# Nanobody design against the mRNA interferase HigB

The target is the bacterial mRNA interferase HigB: MHIISQKKLRDFWTIQPKAELDLRKWYAFVRRCHWRNSADIKAVFATASFFRGNRVVFNIGGNNFRLVVKMVYQSFRVYVRFVGTHAEYDRIDAETI

The starting nanobody, numbered sequentially along its chain, is: EVQLVESGGGLVQAGGFLRLSCELRGSISDLDPIAWFRQAPGKEREFVAGMVLETNYAEFVKGRFTISRDNAKSTVYLQMSSLKPEDTAIYFCARARTIGNMGRPSEYDYWGRGTQVTVSS

The two are predicted to dock like this:
Amino acid sequence: MHIISQKKLRDFWTIQPKAELDLRKWYAFVRRCHWRNSADIKAVFATASFFRGNRVVFNIGGNNFRLVVKMVYQSFRVYVRFVGTHAEYDRIDAETI
Amino acid sequence: EVQLVESGGGLVQAGGFLRLSCELRGSISDLDPIAWFRQAPGKEREFVAGMVLETNYAEFVKGRFTISRDNAKSTVYLQMSSLKPEDTAIYFCARARTIGNMGRPSEYDYWGRGTQVTVSS
Repeated sequence: MHIISQKKLRDFWTIQPKAELDLRKWYAFVRRCHWRNSADIKAVFATASFFRGNRVVFNIGGNNFRLVVKMVYQSFRVYVRFVGTHAEYDRIDAETI
Repeated sequence: EVQLVESGGGLVQAGGFLRLSCELRGSISDLDPIAWFRQAPGKEREFVAGMVLETNYAEFVKGRFTISRDNAKSTVYLQMSSLKPEDTAIYFCARARTIGNMGRPSEYDYWGRGTQVTVSS
């Protein structure tokens, strides 16, 4: 997958160092994936949630952090929309952010 | 070069327990998907459990089997409990570098030789 962009991940882990290792692993692994649909994602990330508009929410560092992406399966692209604590995630709308 | 070596299979009575081991030898990253598959006589290989960043289980084994990884020992385990005669199969571990769907055998580039599990009634 082509991930757009690592900068949003780096900006978050600069202020939240506890997220860095798990976000780096997520980034490194997902770049090697070839996902065509949500079932491919669910087969690897059993705890992922799926929303309208090809939105996916990943659990990072167990239940500590949330990563919201928008998928464009036809071009194998993953757009990072939000990364934060679970408390910060409760204040956003995963479908529109 | 990669090699996967399974062990821990055997004969067990229904309701019993086994722990399978898959030793990971060679150039294998902790970001490489590792999965257990099984093949019963006359059937296709089917996904049992897999992991890379999270663990995943086939529905037919959910709650009975646990996959885990010890990176210090370069070993992936399948802890099997509440074994049933229909769990009788050759169990294989497999590694992938890239993945589309973890449940597909064709996604995996290296396979162990397998270990036989036989569950008697």

Every structure and binding outcome here comes from computation rather than experiment.

## CDR2 and CDR3 at the target surface

The first mutant is L53M/G100L. Binder L53, in CDR2, rests against target K25, F29 and F45, while G100, in CDR3, grazes target H34, W35 and D40. The predicted verdict is strongly destabilizing for binding, so the starting sequence remains the working design. M53 keeps the leucine's partners and L100 meets target D40, but binder L31 and N56 lose hydrogen bonds to the target. Either mutation could be responsible.

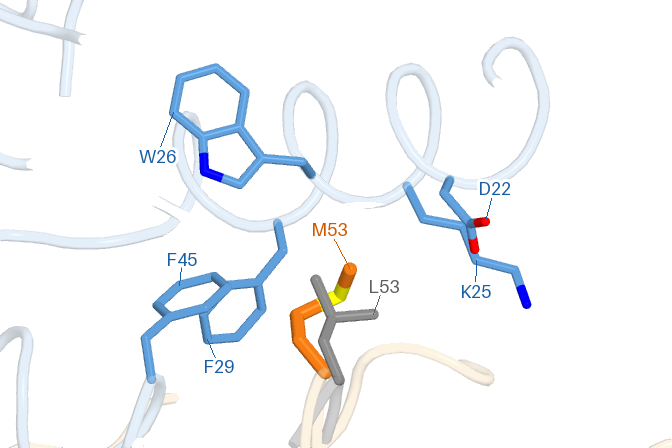
L53M among target D22, K25, W26, F29 and F45, with the old side chain gray, the new one orange and target residues blue. Only one of the repeated predictions is pictured each time, with dashes for its possible hydrogen bonds; only those that persist from model to model count as bonds in the text.

I99S/M102A shortens two hydrophobic CDR3 side chains. I99 touches target F29 and forms a backbone-to-backbone hydrogen bond with target H34, and M102 lies against target A43 and V44. Predicted binding improves, and this becomes the working design. S99 keeps both interactions, whereas A102 only skims its neighbors. Binder N56 gains a hydrogen bond to the backbone of target A46, and binder R104 loses its salt bridge to target D40. Less bulk may let the loop settle more comfortably.

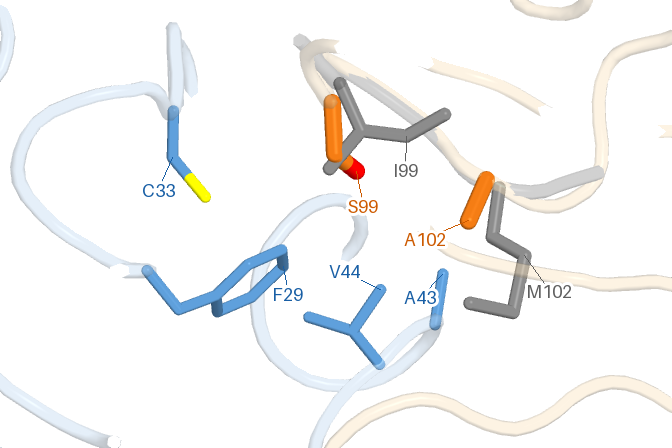
I99S/M102A with target F29, C33, A43 and V44.

Also in CDR3, T98S/G103K changes a threonine that contacts target R32 and H34 and a glycine that brushes target A43. The mutant's predicted affinity is higher than the working design's, and both mutations are carried forward. S98 stays against R32, and K103 now leans on A43. Binder N56 shifts from target V44 and A46 toward K42 and A43. The lysine's long aliphatic stem may cover the alanine usefully, though its contribution cannot be separated from the serine's.

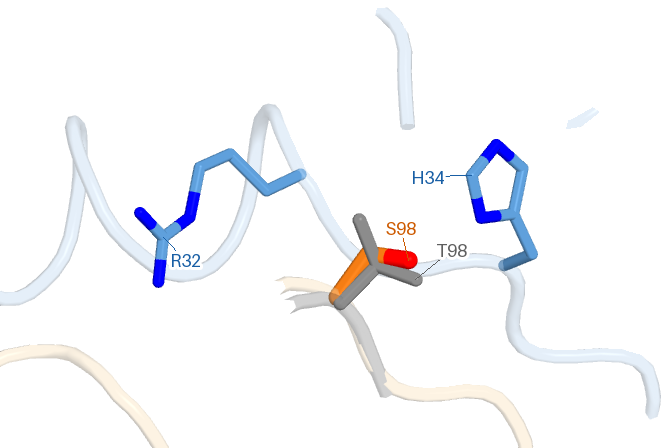
T98S beside target R32 and H34.

## Around the tip of CDR3

D30E/G100D lengthens a CDR1 aspartate, now only just reaching target K25, and places an acid at the glycine near target H34, W35 and D40. With these in place, the target is predicted to be engaged far worse, and the working design is kept. No reliable bound structure emerges. D100 might repel target D40 or strain the loop, but this is conjecture.

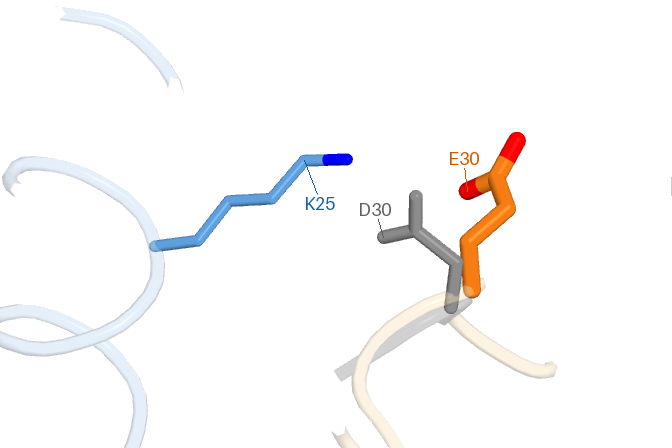
D30E near target K25, overlaid on the working design's pose.

G100L alone replaces that lightly touching glycine with a branched hydrophobic residue. Relative to the working design, it makes the predicted interaction much weaker and is discarded. L100 presses against target H34 and R36, while binder N101 loses its packing with target D40. Here the cost belongs to position 100. The loop probably needs either the space glycine leaves or the backbone angles it permits.

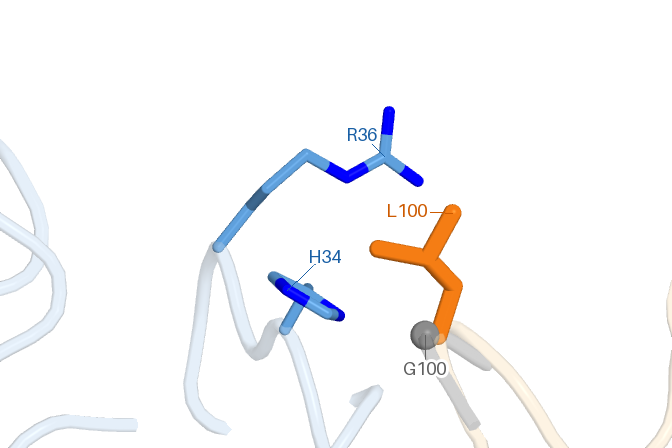
G100L beside target H34 and R36.

G100A/R104G adds just a methyl group at the same glycine and removes a CDR3 arginine lying near the like-charged target R36. The pair is predicted to be strongly destabilizing for binding and is dropped. The complex cannot be modelled with confidence. Any relief of charge repulsion may be outweighed by losing glycine at 100, or by added flexibility at 104.

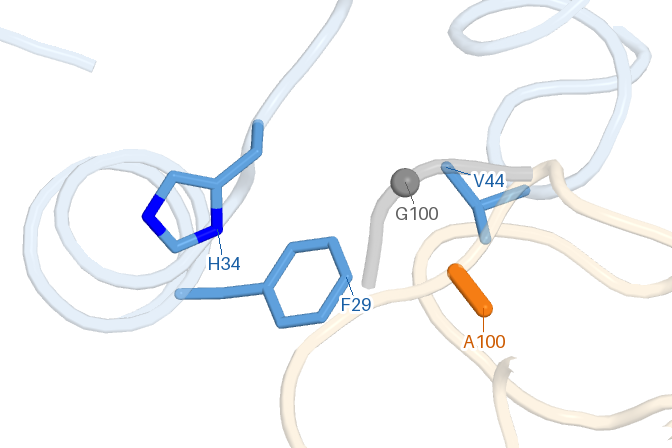
G100A with target F29, H34 and V44, overlaid on the working design's pose.

In S99G/A102R, the serine bonds through its backbone to target H34, and the alanine skims target A43 and V44. Computed binding deteriorates sharply, leaving the working design unchanged. G99 preserves the backbone bond and R102 reaches V44, but binder V52 loses contact with V44 and binder N101 no longer nestles against target D40. Arginine may crowd this nonpolar spot, or consecutive glycines may loosen the loop.

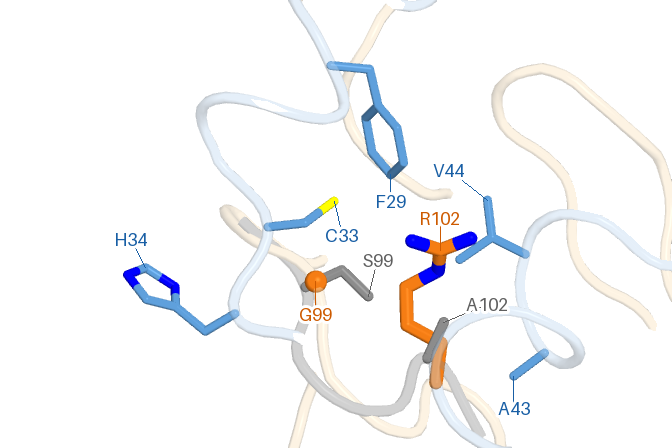
S99G/A102R with target F29, C33, H34, A43 and V44.

## CDR1 and CDR2 along the target's helices

V52A/L53M alters adjacent CDR2 residues: the valine touches target F29 and V44, and the leucine target K25, F29 and F45. The mutant's modelled affinity is lower, so it is set aside. Both positions keep their partners and M53 adds target W26, although binder N56 loses its packing with target A43. The contacts do not clearly explain the decline. A smaller alanine and a more flexible methionine may fit this aromatic patch less snugly.

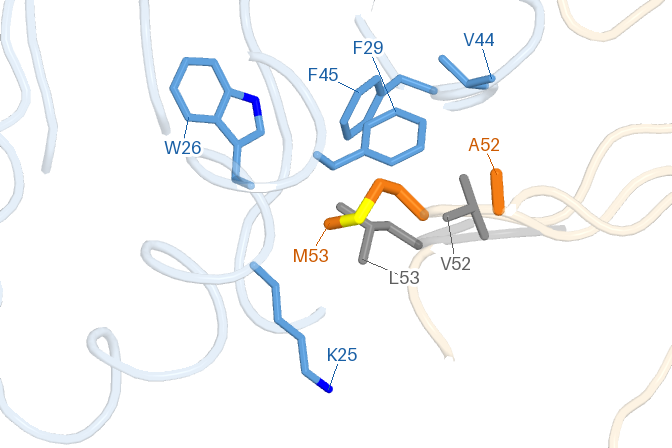
V52A/L53M with target K25, W26, F29, V44 and F45.

D30Y puts an aromatic ring in CDR1, where the aspartate makes marginal contact with target K25. The target is predicted to be engaged about as well as before, and D30 is retained. Y30 lies against the lysine with no net benefit, which suggests that this position contributes little.

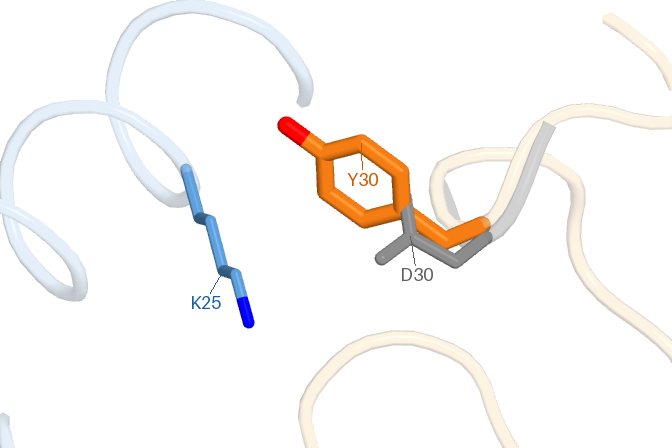
D30Y beside target K25.

L31E/E54L exchanges hydrophobic and acidic character between CDR1 and CDR2. L31 rests on target K25 and makes a backbone hydrogen bond with target R32. E54 touches target F45 and T47 and hydrogen-bonds to T47 and to the backbone of A46 and T47. The mutations make the predicted interaction far weaker and are not kept. No dependable binding mode is found. A leucine side chain cannot form the glutamate's hydrogen bonds, a plausible cause, though E31 may also contribute.

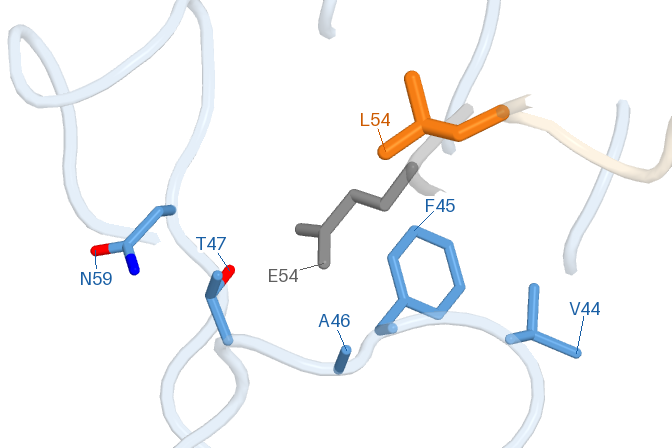
E54L with target V44, F45, A46, T47 and N59.

L53D/T55E adds acids to CDR2, replacing the leucine against target K25, F29 and F45 and a threonine at the edge of target A46. The predicted effect on binding is severely destabilizing, and the working design stands. The nanobody's placement becomes uncertain. Burying a carboxylate against phenylalanines is usually costly, so D53 is the likelier cause.

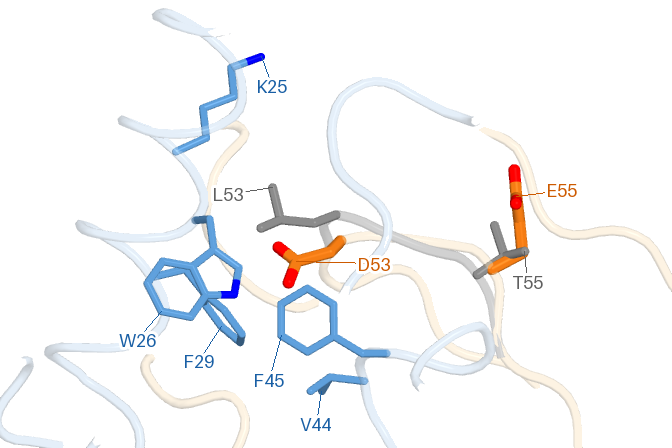
L53D/T55E with target K25, W26, F29, V44 and F45, overlaid on the working design's pose.

L31F/G100S enlarges the CDR1 leucine that contacts target K25 and R32 and gives a small polar side chain to the glycine near target H34. Expected binding deteriorates greatly, and neither mutation is adopted. There is no trustworthy complex to inspect. Because position 100 has already proved sensitive, the result says little about phenylalanine at 31.

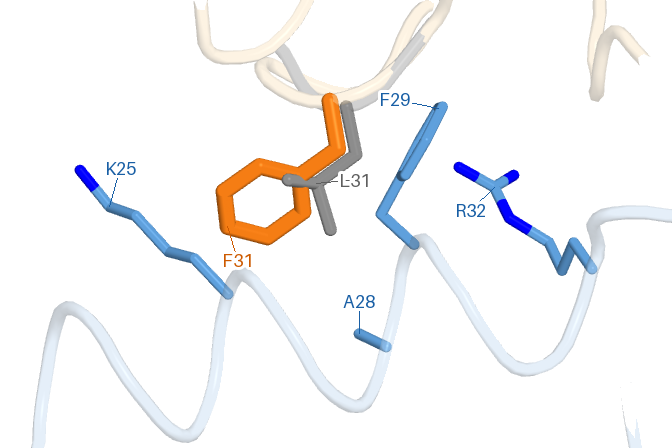
L31F with target K25, A28, F29 and R32.

D30Q/D32E lengthens two CDR1 aspartates, the first brushing target K25 and the second forming a salt bridge with target R32. Predicted affinity is about the same, so the working design is unchanged. Q30 remains peripheral, E32 keeps the salt bridge, and binder S99 picks up contact with target F29. Arginine's flexible side chain can apparently accommodate an acid of either length.

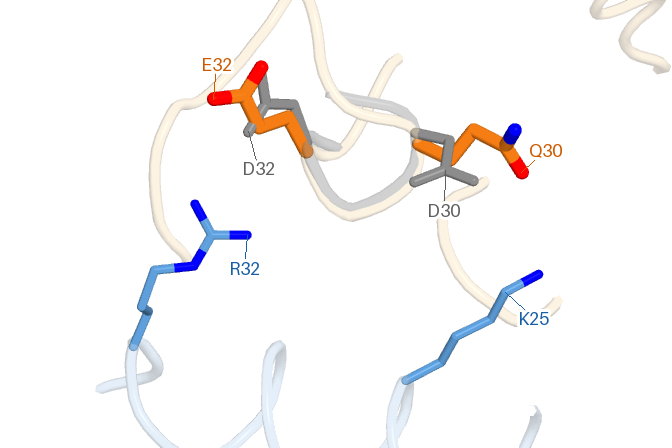
D30Q/D32E with target K25 and R32.

## The loops around target F29 and residues 40 to 47

G100T/A102P changes the CDR3 glycine bordering target H34, W35 and D40 and the alanine bordering target A43 and V44. With this pair, modelled engagement is far poorer, and the mutant is dropped. It yields no convincing bound arrangement. Both threonine and proline restrict the backbone, which may keep the loop from taking its binding shape.

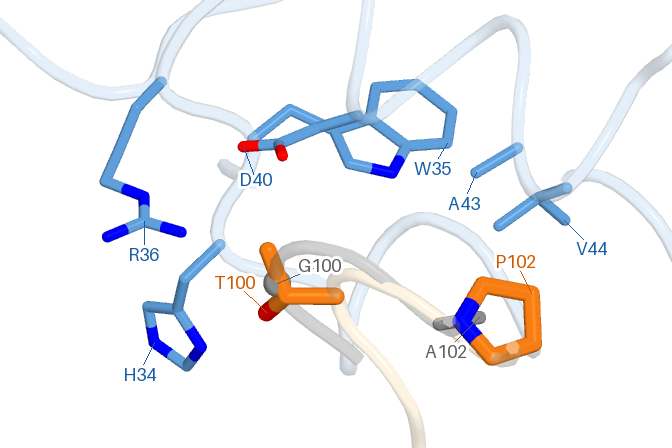
G100T/A102P with target H34, W35, R36, D40, A43 and V44.

E54D/S98F shortens the CDR2 glutamate that hydrogen-bonds to target A46 and T47 and enlarges the CDR3 serine against target R32. The predicted interaction is much weaker, and the working design stays. D54 still bonds to the A46 backbone but loses F45 and T47, while F98 continues to touch R32. Binder V52 also leaves target V44. Aspartate probably has too little reach, although the bulky ring may share the blame.

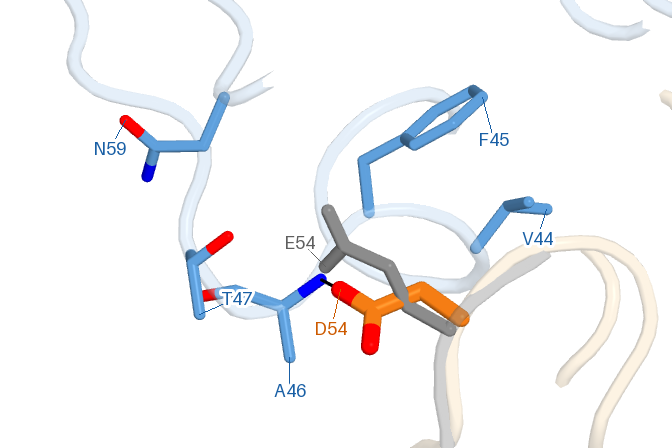
E54D with target V44, F45, A46, T47 and N59.

P33I replaces the CDR1 proline that sits against target F29. It is predicted to be stabilizing for binding and becomes the working design. I33 touches the same ring, and binder V52 loses contact with target V44, so no new partner accounts for the gain. Isoleucine may complement the ring better or free the backbone from proline's constraint.

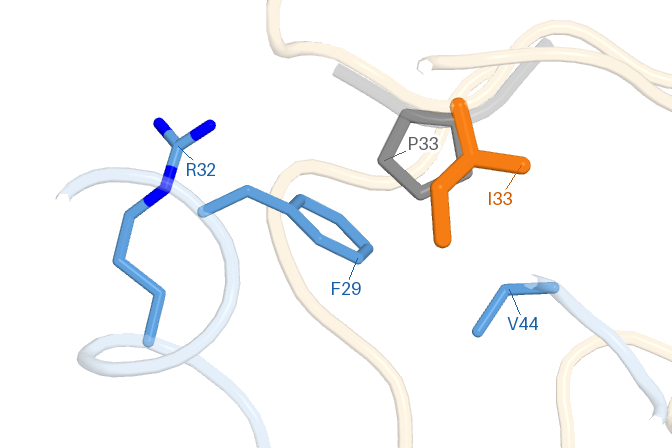
P33I with target F29, R32 and V44.

N56E changes a CDR2 asparagine that lies against target A43 and hydrogen-bonds to the backbone of target K42 and A43. Predicted binding deteriorates steeply, so N56 is kept. No well-defined complex is obtained. Asparagine's amide can donate hydrogen bonds to backbone carbonyls, whereas the longer, charged glutamate cannot, which is a likely reason for the loss.

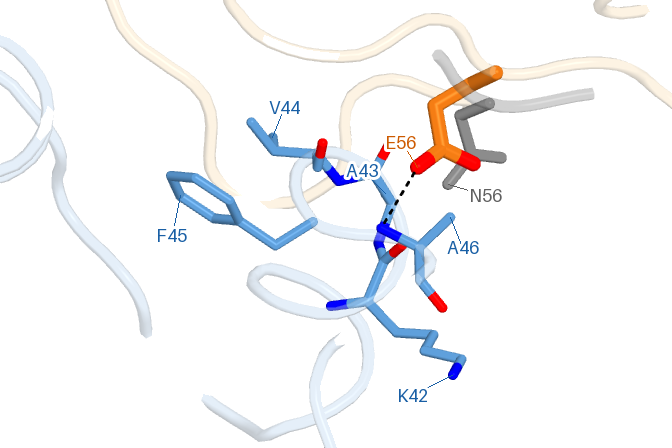
N56E with target K42, A43, V44, F45 and A46.

I33M/G100S replaces the CDR1 isoleucine on target F29 and the CDR3 glycine near target H34, W35 and D40. Computed affinity is far lower, and the mutant is not carried forward. M33 leaves F29 and only grazes target A43. S100 hydrogen-bonds to the H34 backbone, but the backbone bond from binder S99 to H34 disappears. Both mutations may displace useful interactions.

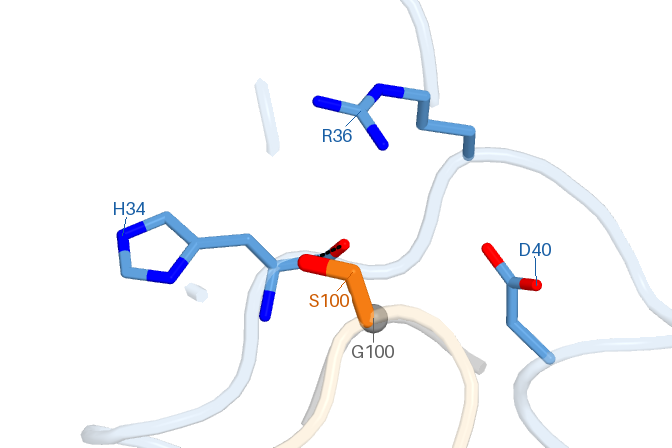
G100S with target H34, R36 and D40.

## What HigB asks of a binder

The best design carries P33I/T98S/I99S/M102A/G103K. It is predicted to bind far better than the starting nanobody, through a confidently modelled interface.

Its sequence is: EVQLVESGGGLVQAGGFLRLSCELRGSISDLDIIAWFRQAPGKEREFVAGMVLETNYAEFVKGRFTISRDNAKSTVYLQMSSLKPEDTAIYFCARARSSGNAKRPSEYDYWGRGTQVTVSS

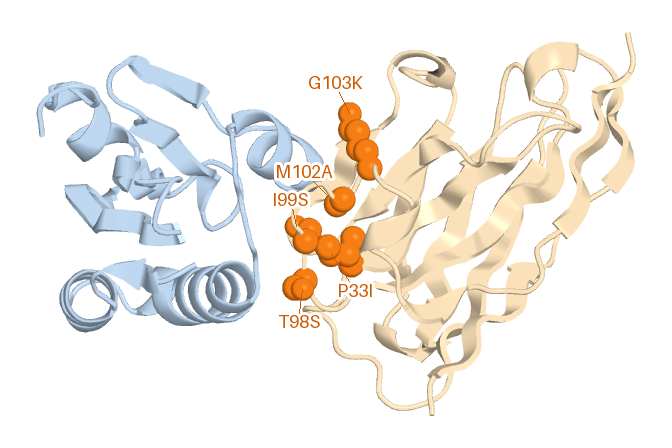
The final complex, with the target pale blue, the binder pale orange and side chains that differ from the start as orange spheres.

The predictions favor aliphatic side chains over the target's K25, W26, F29 and F45 patch, supplied by binder L31, I33, V52 and L53. Isoleucine outperforms proline at 33. Mutants with methionine at 33 or 53, or aspartate at 53, fare worse, though each carries a second mutation.

Beside this patch, the models favor polar groups of suitable length and bonding ability. Binder E54 reaches target A46 and T47, and the amide of N56 meets the backbone of target K42 and A43, where glutamate is poorly tolerated. An acid at binder position 32 pairs with target R32. Position 30 is permissive: although D30 forms a salt bridge with target K25 in the final model, tyrosine and glutamine there are about neutral.

In CDR3, the predictions favor small residues at 98, 99 and 102, with K103 against target A43, although these arrived in pairs. The loop holds hydrogen bonds from binder R97 and S98 to target R32, from S99 to target H34, and from N101 to target D40. Above all, the predictions favor keeping G100. It makes little contact itself, yet every mutant that replaces it is predicted to bind far worse.